The surface we looked at was a largely hydrophobic patch on ADP-ribosylation factor-like protein 16 from Trypanosoma. One helical stretch offered prolines and a leucine, another offered two neighbouring phenylalanines, and glutamates and loops lay alongside. A 65-residue minibinder covered this patch with a helix and several strands.

Here is the target: MKNSLIVYVLGPSGSGKTNLLRQLSCMCENGTLQARPIHDAPTQGQEVHSLVIKAPQQKALPRTVELREVGGELASLWERFIRSWQNSIKDKDGAQPALIYLVDALSPHLLPMASVMFSILKGSGGACRDWPTVVLLNKALAKNAMTEEELGFFLPVETCKNTQLFAVDSWNGLGLGDVMKWLISVAFSD

And here is the starting binder: SERTYHMPPESYYTFRIFVAILAAQGRGVELVEETDEKAVYHLQRGRRRYRITLYKNGKMVLKPL

Predicted starting complex, target first:
């Protein structure tokens, strides 16, 4: 029986992971976006958010989805944490993983690390190879933001199994509806 | 439209290595010019082509072709 959908939220530091999670939570609870806070302090750790996602069909019960942010400073440990988690649940039915991978459209200097770590996770033998995956190009409405096509030169999304790419802007709300649709699709497809 | 990014100067060599890795993966990358101050590449993805210019001072320019 499917009991838990666990979505790991990874990406370089400063890509906006914490803000994305808070906005998705606000959309689920209130149907609105949060205003940008006056104090936008950097997040250094991990955040876990639980969302209750309504079924698209009246026959299905709502599903709880856990979003697990792991800090970008821990990038060298992402695969190890994921493999340890996978091993700890090997004898338990119902754990279903998915990946949100965030990239900052304004920080091309982080692309080398972002691309290498993504390839380790999604490539041949990668811990997340078969996971439903979305790559989010964040801050897409900013001046001089990298486009999805440009990111595609640097990050091998189209060669990765079960992977989509969206442009988003978590403060503006651009693309967050598509993220929610993706979450619903993952949560309610067998 | 052309986009300009200002990166730490040490990012030049890291990005050069990164582009070499992409080339080794068959990602449609060609070095077209290299001087003491910059490296210029053409990037091909499908029908889209871009020029990326990496300057040793950390400036990066990305231009659609």
């Amino acid at each position: 029986m499917k009991n838990s959908l666990i979505v790991y939220v990874l990406g370089p530091s400063g890509s906006g992971k914490t803000n994305l999670l808070r906005q998705l939570s606000c959309m689920c609870e209130n149907g609105t976006l949060q205003a940008r806070p006056i104090h936008d302090a950097p997040t250094q750790g991990q955040e876990v958010h639980s969302l209750v996602i309504k079924a698209p069909q009246q026959k299905a019960l709502p599903r709880t989805v856990e979003l697990r942010e792991v800090g970008g400073e821990l990038a060298s440990l992402w695969e190890r944490f994921i493999r340890s988690w996978q091993n700890s649940i090997k004898d338990k039915d119902g754990a279903q993983p998915a990946l949100i991978y965030l990239v900052d459209a304004l920080s091309p200097h982080l692309l080398p690390m972002a691309s290498v770590m993504f390839s380790i996770l999604k490539g041949s033998g990668g811990a997340c190879r078969d996971w439903p995956t979305v790559v989010l190009l964040n801050k897409a409405l900013a001046k001089n933001a990298m486009t999805e096509e440009e990111l595609g030169f640097f990050l091998p999304v189209e060669t990765c199994k079960n992977t989509q790419l969206f442009a988003v802007d978590s403060w503006n709300g651009l693309g967050l509806g598509d993220v929610m649709k993706w979450l619903i699709s993952v949560a309610f497809s067998d | 439209s052309e986009r300009t990014y200002h990166m730490p100067p040490e990012s030049y060599y890291t990005f050069r290595i990164f582009v070499a890795i992409l080339a080794a993966q068959g990602r449609g990358v060609e070095l077209v010019e290299e001087t003491d101050e910059k490296a210029v590449y053409h990037l091909q993805r499908g029908r889209r082509r871009y020029r990326i210019t990496l300057y040793k001072n950390g400036k990066m320019v990305l231009k659609p072709l």

All the structures and rankings you will see were computed, and no affinity was measured. We compared each mutant with the parent sequence, meaning the best design up to that point.

## Mutant 1: M60W

M60W, on the binder's fifth strand, ranked lower than the parent sequence. Methionine and tryptophan both rested against target P108, so the larger ring found no new partner, while binder R3 lost its contact with target N144. The extra bulk may have disturbed the fit.

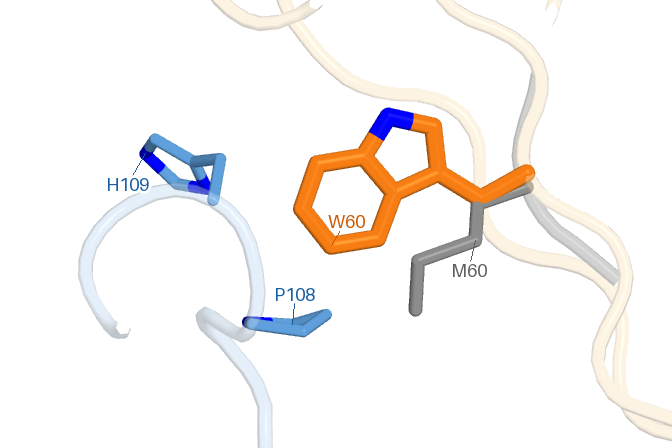
M60W near target P108 and H109, with the old side chain in gray, the new one in orange and target residues in blue. In every panel, a dashed line is a polar contact in that particular model; some don't hold up in repeat predictions, and the text doesn't count them.

## Mutant 2: R3P

On the first strand, R3P ranked lower. Arginine had touched target N144 and formed a salt bridge with target E150, which proline only grazed. Nearby, binder Y5 switched its hydrogen bond from the N144 backbone to E150. Proline also lacks a backbone NH and tends to suit strands poorly.

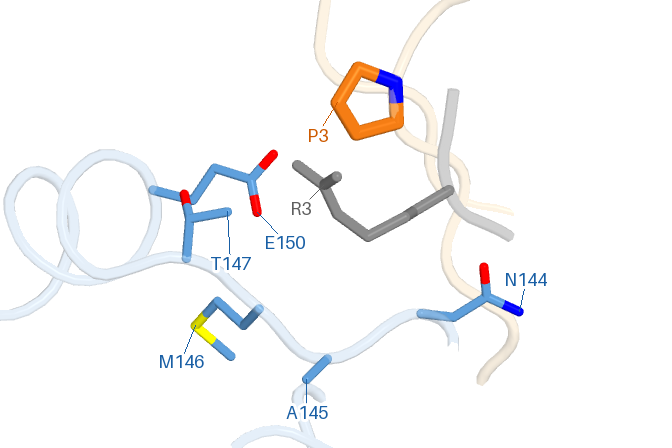
R3P beside target N144, A145 and E150.

## Mutant 3: Q44M

Q44M, on the third strand, left the ranking about where it was. Either side chain merely brushed target F153, so there was probably little to gain or lose. We kept glutamine.

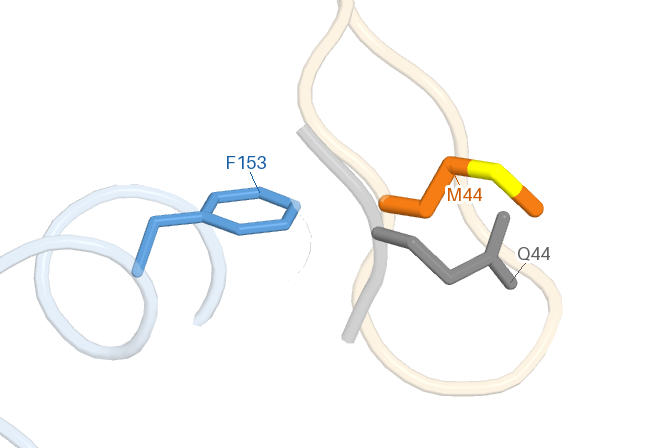
Q44M with target F153.

## Mutant 4: L62F

With L62F, on the fifth strand, the mutant ranked about level with the parent sequence. Leucine lay against target E150, and phenylalanine reached target F154 as well. The added contact brought no clear benefit, and leucine stayed.

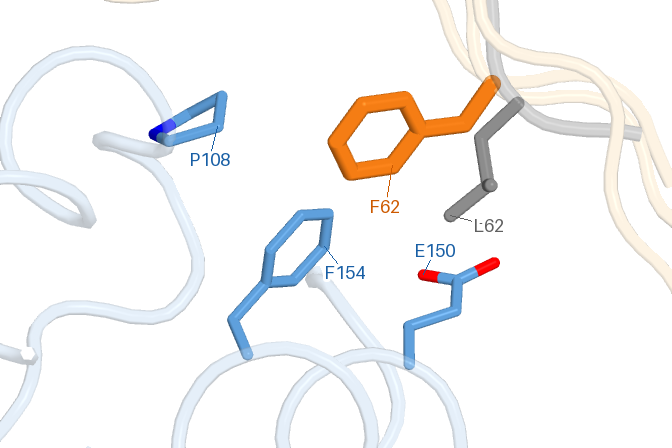
L62F among target P108, E150 and F154.

## Mutant 5: L22A

L22A, in the binder's helix, ranked far lower. Leucine had leaned on target F154, and with alanine the binder could not be placed reliably. A lone methyl group was presumably too short to cover that aromatic ring.

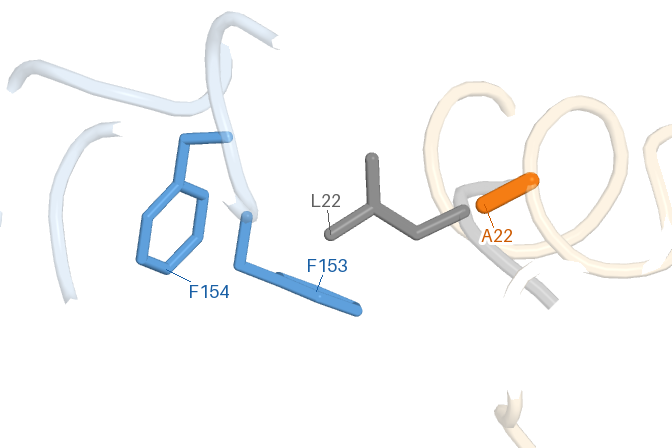
L22A near target F153 and F154.

## Mutant 6: L43W

Back on the third strand, L43W ranked lower. Tryptophan met target F153 just as leucine had, while binder R3 came away from target N144. Crowding is one possible reading, although the contacts did not settle it.

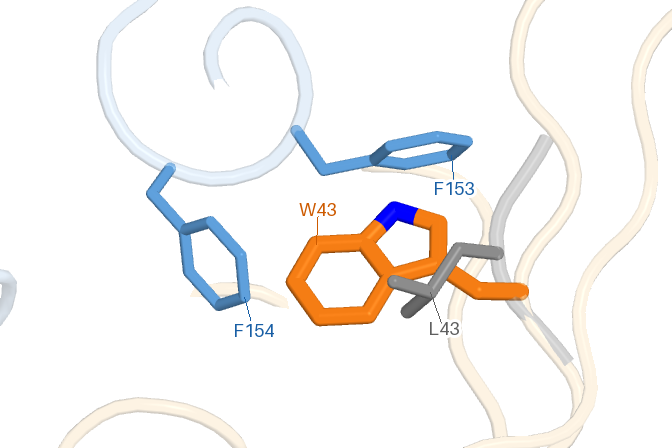
L43W beside target F153 and F154.

## Mutant 7: Y5G

The first-strand mutation Y5G produced a lower ranking. Tyrosine had pressed against target P108 and hydrogen-bonded to the target's N144 backbone, whereas glycine made no lasting contact. Binder M7 also lost target P108, and binder Y50 lost target E150, suggesting that the gap loosened the surrounding interface.

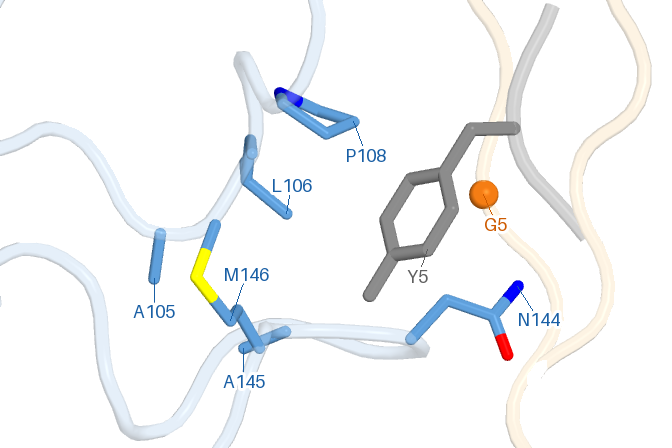
Y5G with target L106, P108 and N144.

## Mutant 8: L62D

L62D ranked below the parent sequence. Where leucine had rested on target E150, aspartate set one negative charge close to another. Since phenylalanine had been tolerated here, repulsion and the loss of nonpolar surface were both plausible causes.

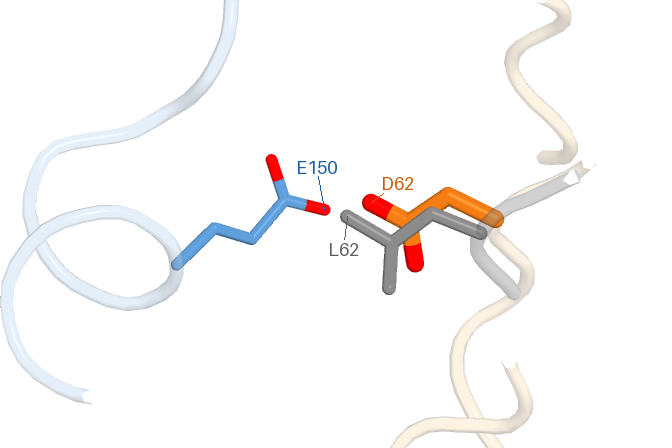
L62D next to target E150.

## Mutant 9: R3F

The R3F mutant ranked lower. Phenylalanine lay against target E150 but gave up the salt bridge and the contact with target N144. As with proline, binder Y5 moved its hydrogen bond to E150, so both nonpolar replacements seemed to rearrange this edge.

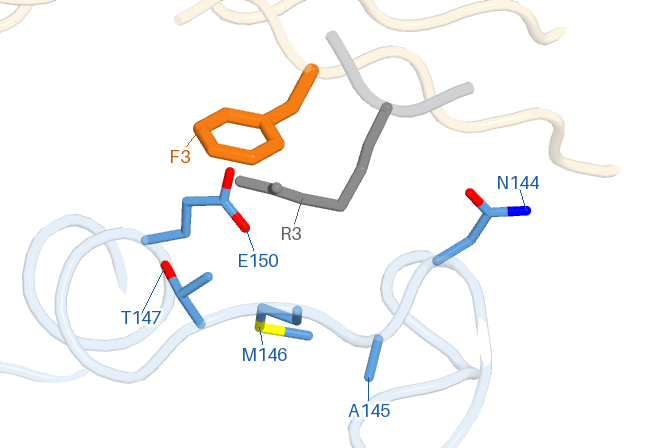
R3F near target N144, M146 and E150.

## Mutant 10: Y5T

For Y5T, the ranking came out lower. Threonine still touched target P108, but the hydrogen bond to target N144 disappeared, as did binder M7's contact with P108. From this mutant alone, we could not tell whether the missing bond or the smaller side chain mattered more.

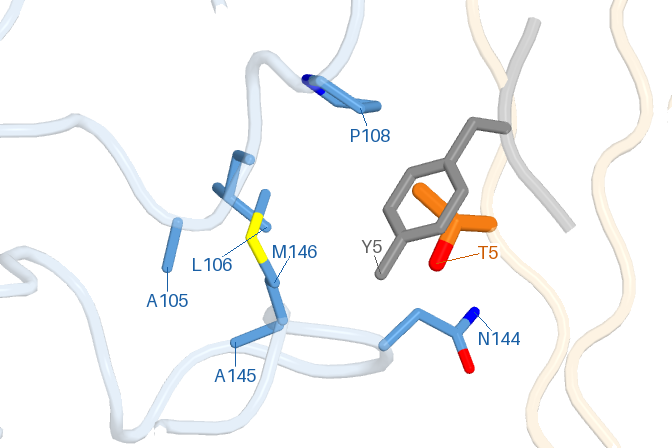
Y5T with target L106, P108 and N144.

## Mutant 11: F15G

In the helix, F15G ranked far lower. Phenylalanine had spanned both helical stretches of the target, touching P108, L111, P112 and F154, and the glycine mutant yielded no trustworthy model of the complex. Removing the ring probably hollowed out the interface, and glycine may also have weakened the helix.

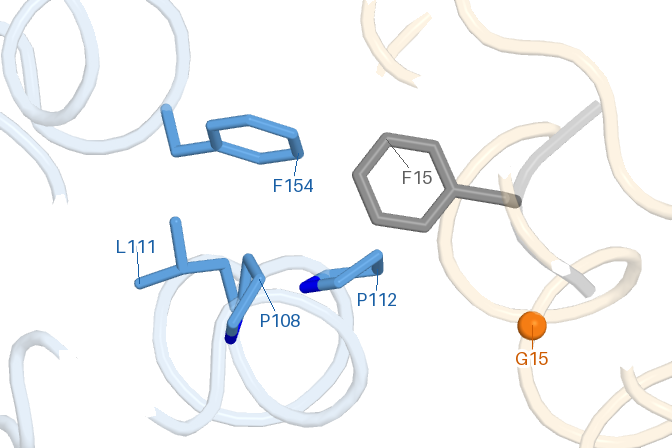
F15G among target P108, L111, P112 and F154.

## Mutant 12: Y5L

Y5L ranked higher and became the parent sequence. Leucine kept the contact with target P108 and added target L106. Like threonine, it gave up the hydrogen bond to target N144 and cost binder M7 its contact with P108, so those losses alone could hardly explain the earlier result. Taken together, the variants suggested that this position favored a sizeable hydrophobic side chain.

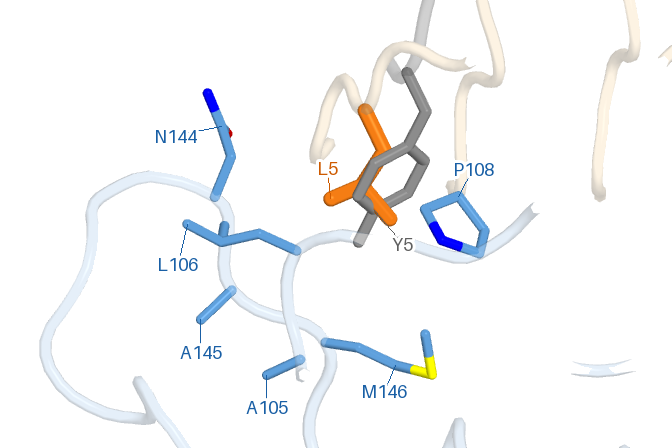
Y5L with target L106, P108 and N144.

## Mutant 13: M7S

Further along the first strand, M7S ranked far lower than the new parent sequence. Serine still touched target H109, as methionine had, but binder R3, L5 and F15 lost target N144, L106 and P108, respectively. The long nonpolar side chain may have helped seat this whole side of the binder.

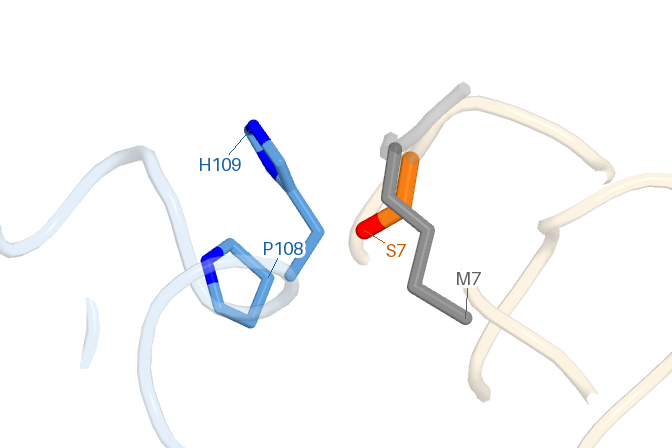
M7S beside target P108 and H109.

## Mutant 14: R3F

R3F, now in the sequence carrying Y5L, ranked far lower. Arginine had still contacted target N144 and paired with target E150, and without it no dependable binding arrangement emerged. Perhaps binder Y5 had cushioned the earlier R3F by hydrogen-bonding to E150, which leucine's side chain could not do.

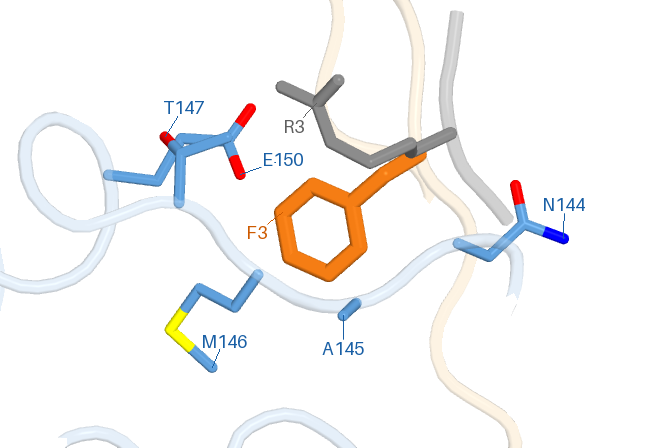
R3F laid onto the earlier design's pose, near target N144, M146 and E150.

## Mutant 15: F15W

The helix mutation F15W ranked higher, and we carried it forward. Tryptophan retained the packing against target L111, P112 and F154 and formed a hydrogen bond to the target's P108 backbone. A few neighbouring contacts went, including binder L5 with target L106, while binder M7 regained P108. The indole probably suited this site by combining a broad aromatic face with an NH donor.

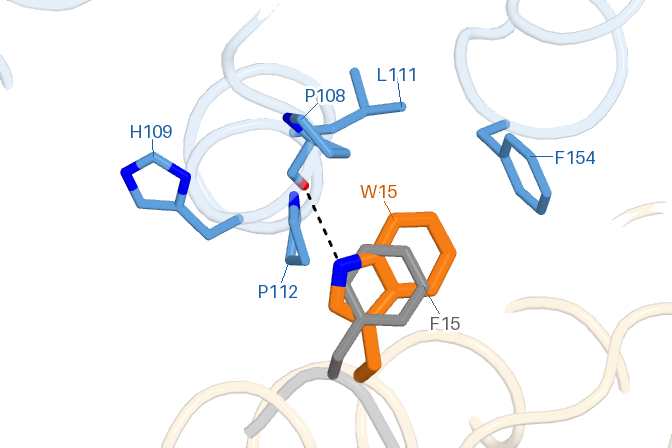
F15W among target P108, L111, P112 and F154.

## Mutant 16: R3E

R3E ranked about the same as the parent sequence, which now held Y5L/F15W. Arginine had bonded to the target's A145 backbone and formed a salt bridge with target E150, whereas glutamate put a like charge beside E150. New contacts from binder L5 to target N144 and A145 may have compensated, but the contacts did not fully explain this tolerance. Arginine stayed, though its salt bridge appeared dispensable here.

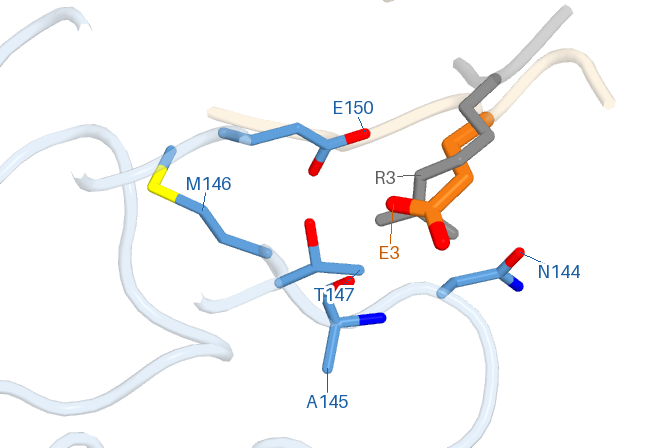
R3E near target N144, A145 and E150.

## Mutant 17: R27M

R27M, in the loop after the helix, ranked higher and was kept. Arginine had hydrogen-bonded to the backbone of target F153 and touched target P156, while methionine settled against F153 itself. Binder R45 took over both of arginine's contacts, and binder I21 reached target V116. Binder R45 and R48 lost their salt bridges to target E158 and E149, so nonpolar coverage seemed to outweigh those charge pairs.

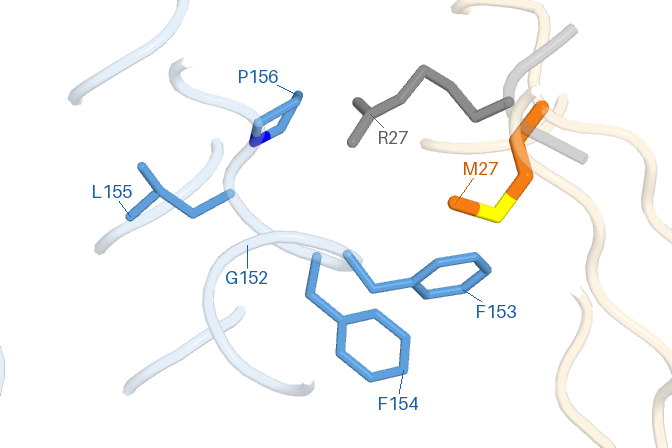
R27M beside target G152, F153 and P156.

## What the predictions favored

The best design overall carried Y5L/F15W/R27M. It ranked far higher than the start, and its interface was predicted with confidence.

Here is its sequence: SERTLHMPPESYYTWRIFVAILAAQGMGVELVEETDEKAVYHLQRGRRRYRITLYKNGKMVLKPL

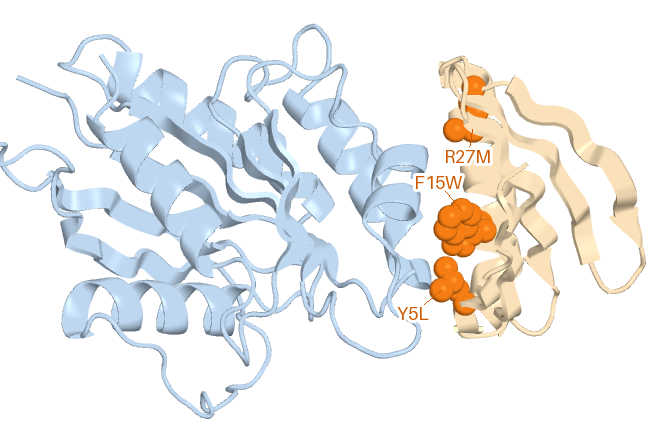
The whole final complex, with the target in pale blue, the binder in pale orange and the side chains changed by Y5L/F15W/R27M as orange spheres.

So what did this target want from a binder? The predictions favored hydrophobic cover over target P108, L111, P112, F153 and F154. On the binder's helix, that meant a large aromatic at position 15, preferably tryptophan with its hydrogen bond, and leucine at 22, with the untested F18 packing between them. Around that core, they favored leucine at binder position 5 and methionine at 7 and 27.

They disfavored small side chains at binder positions 5, 7, 15 and 22, tryptophan at 43 or 60, and aspartate at 62 beside target E150. At binder position 3, they favored a long polar side chain, arginine or, in the one background tried, glutamate, with proline and phenylalanine the ones to avoid.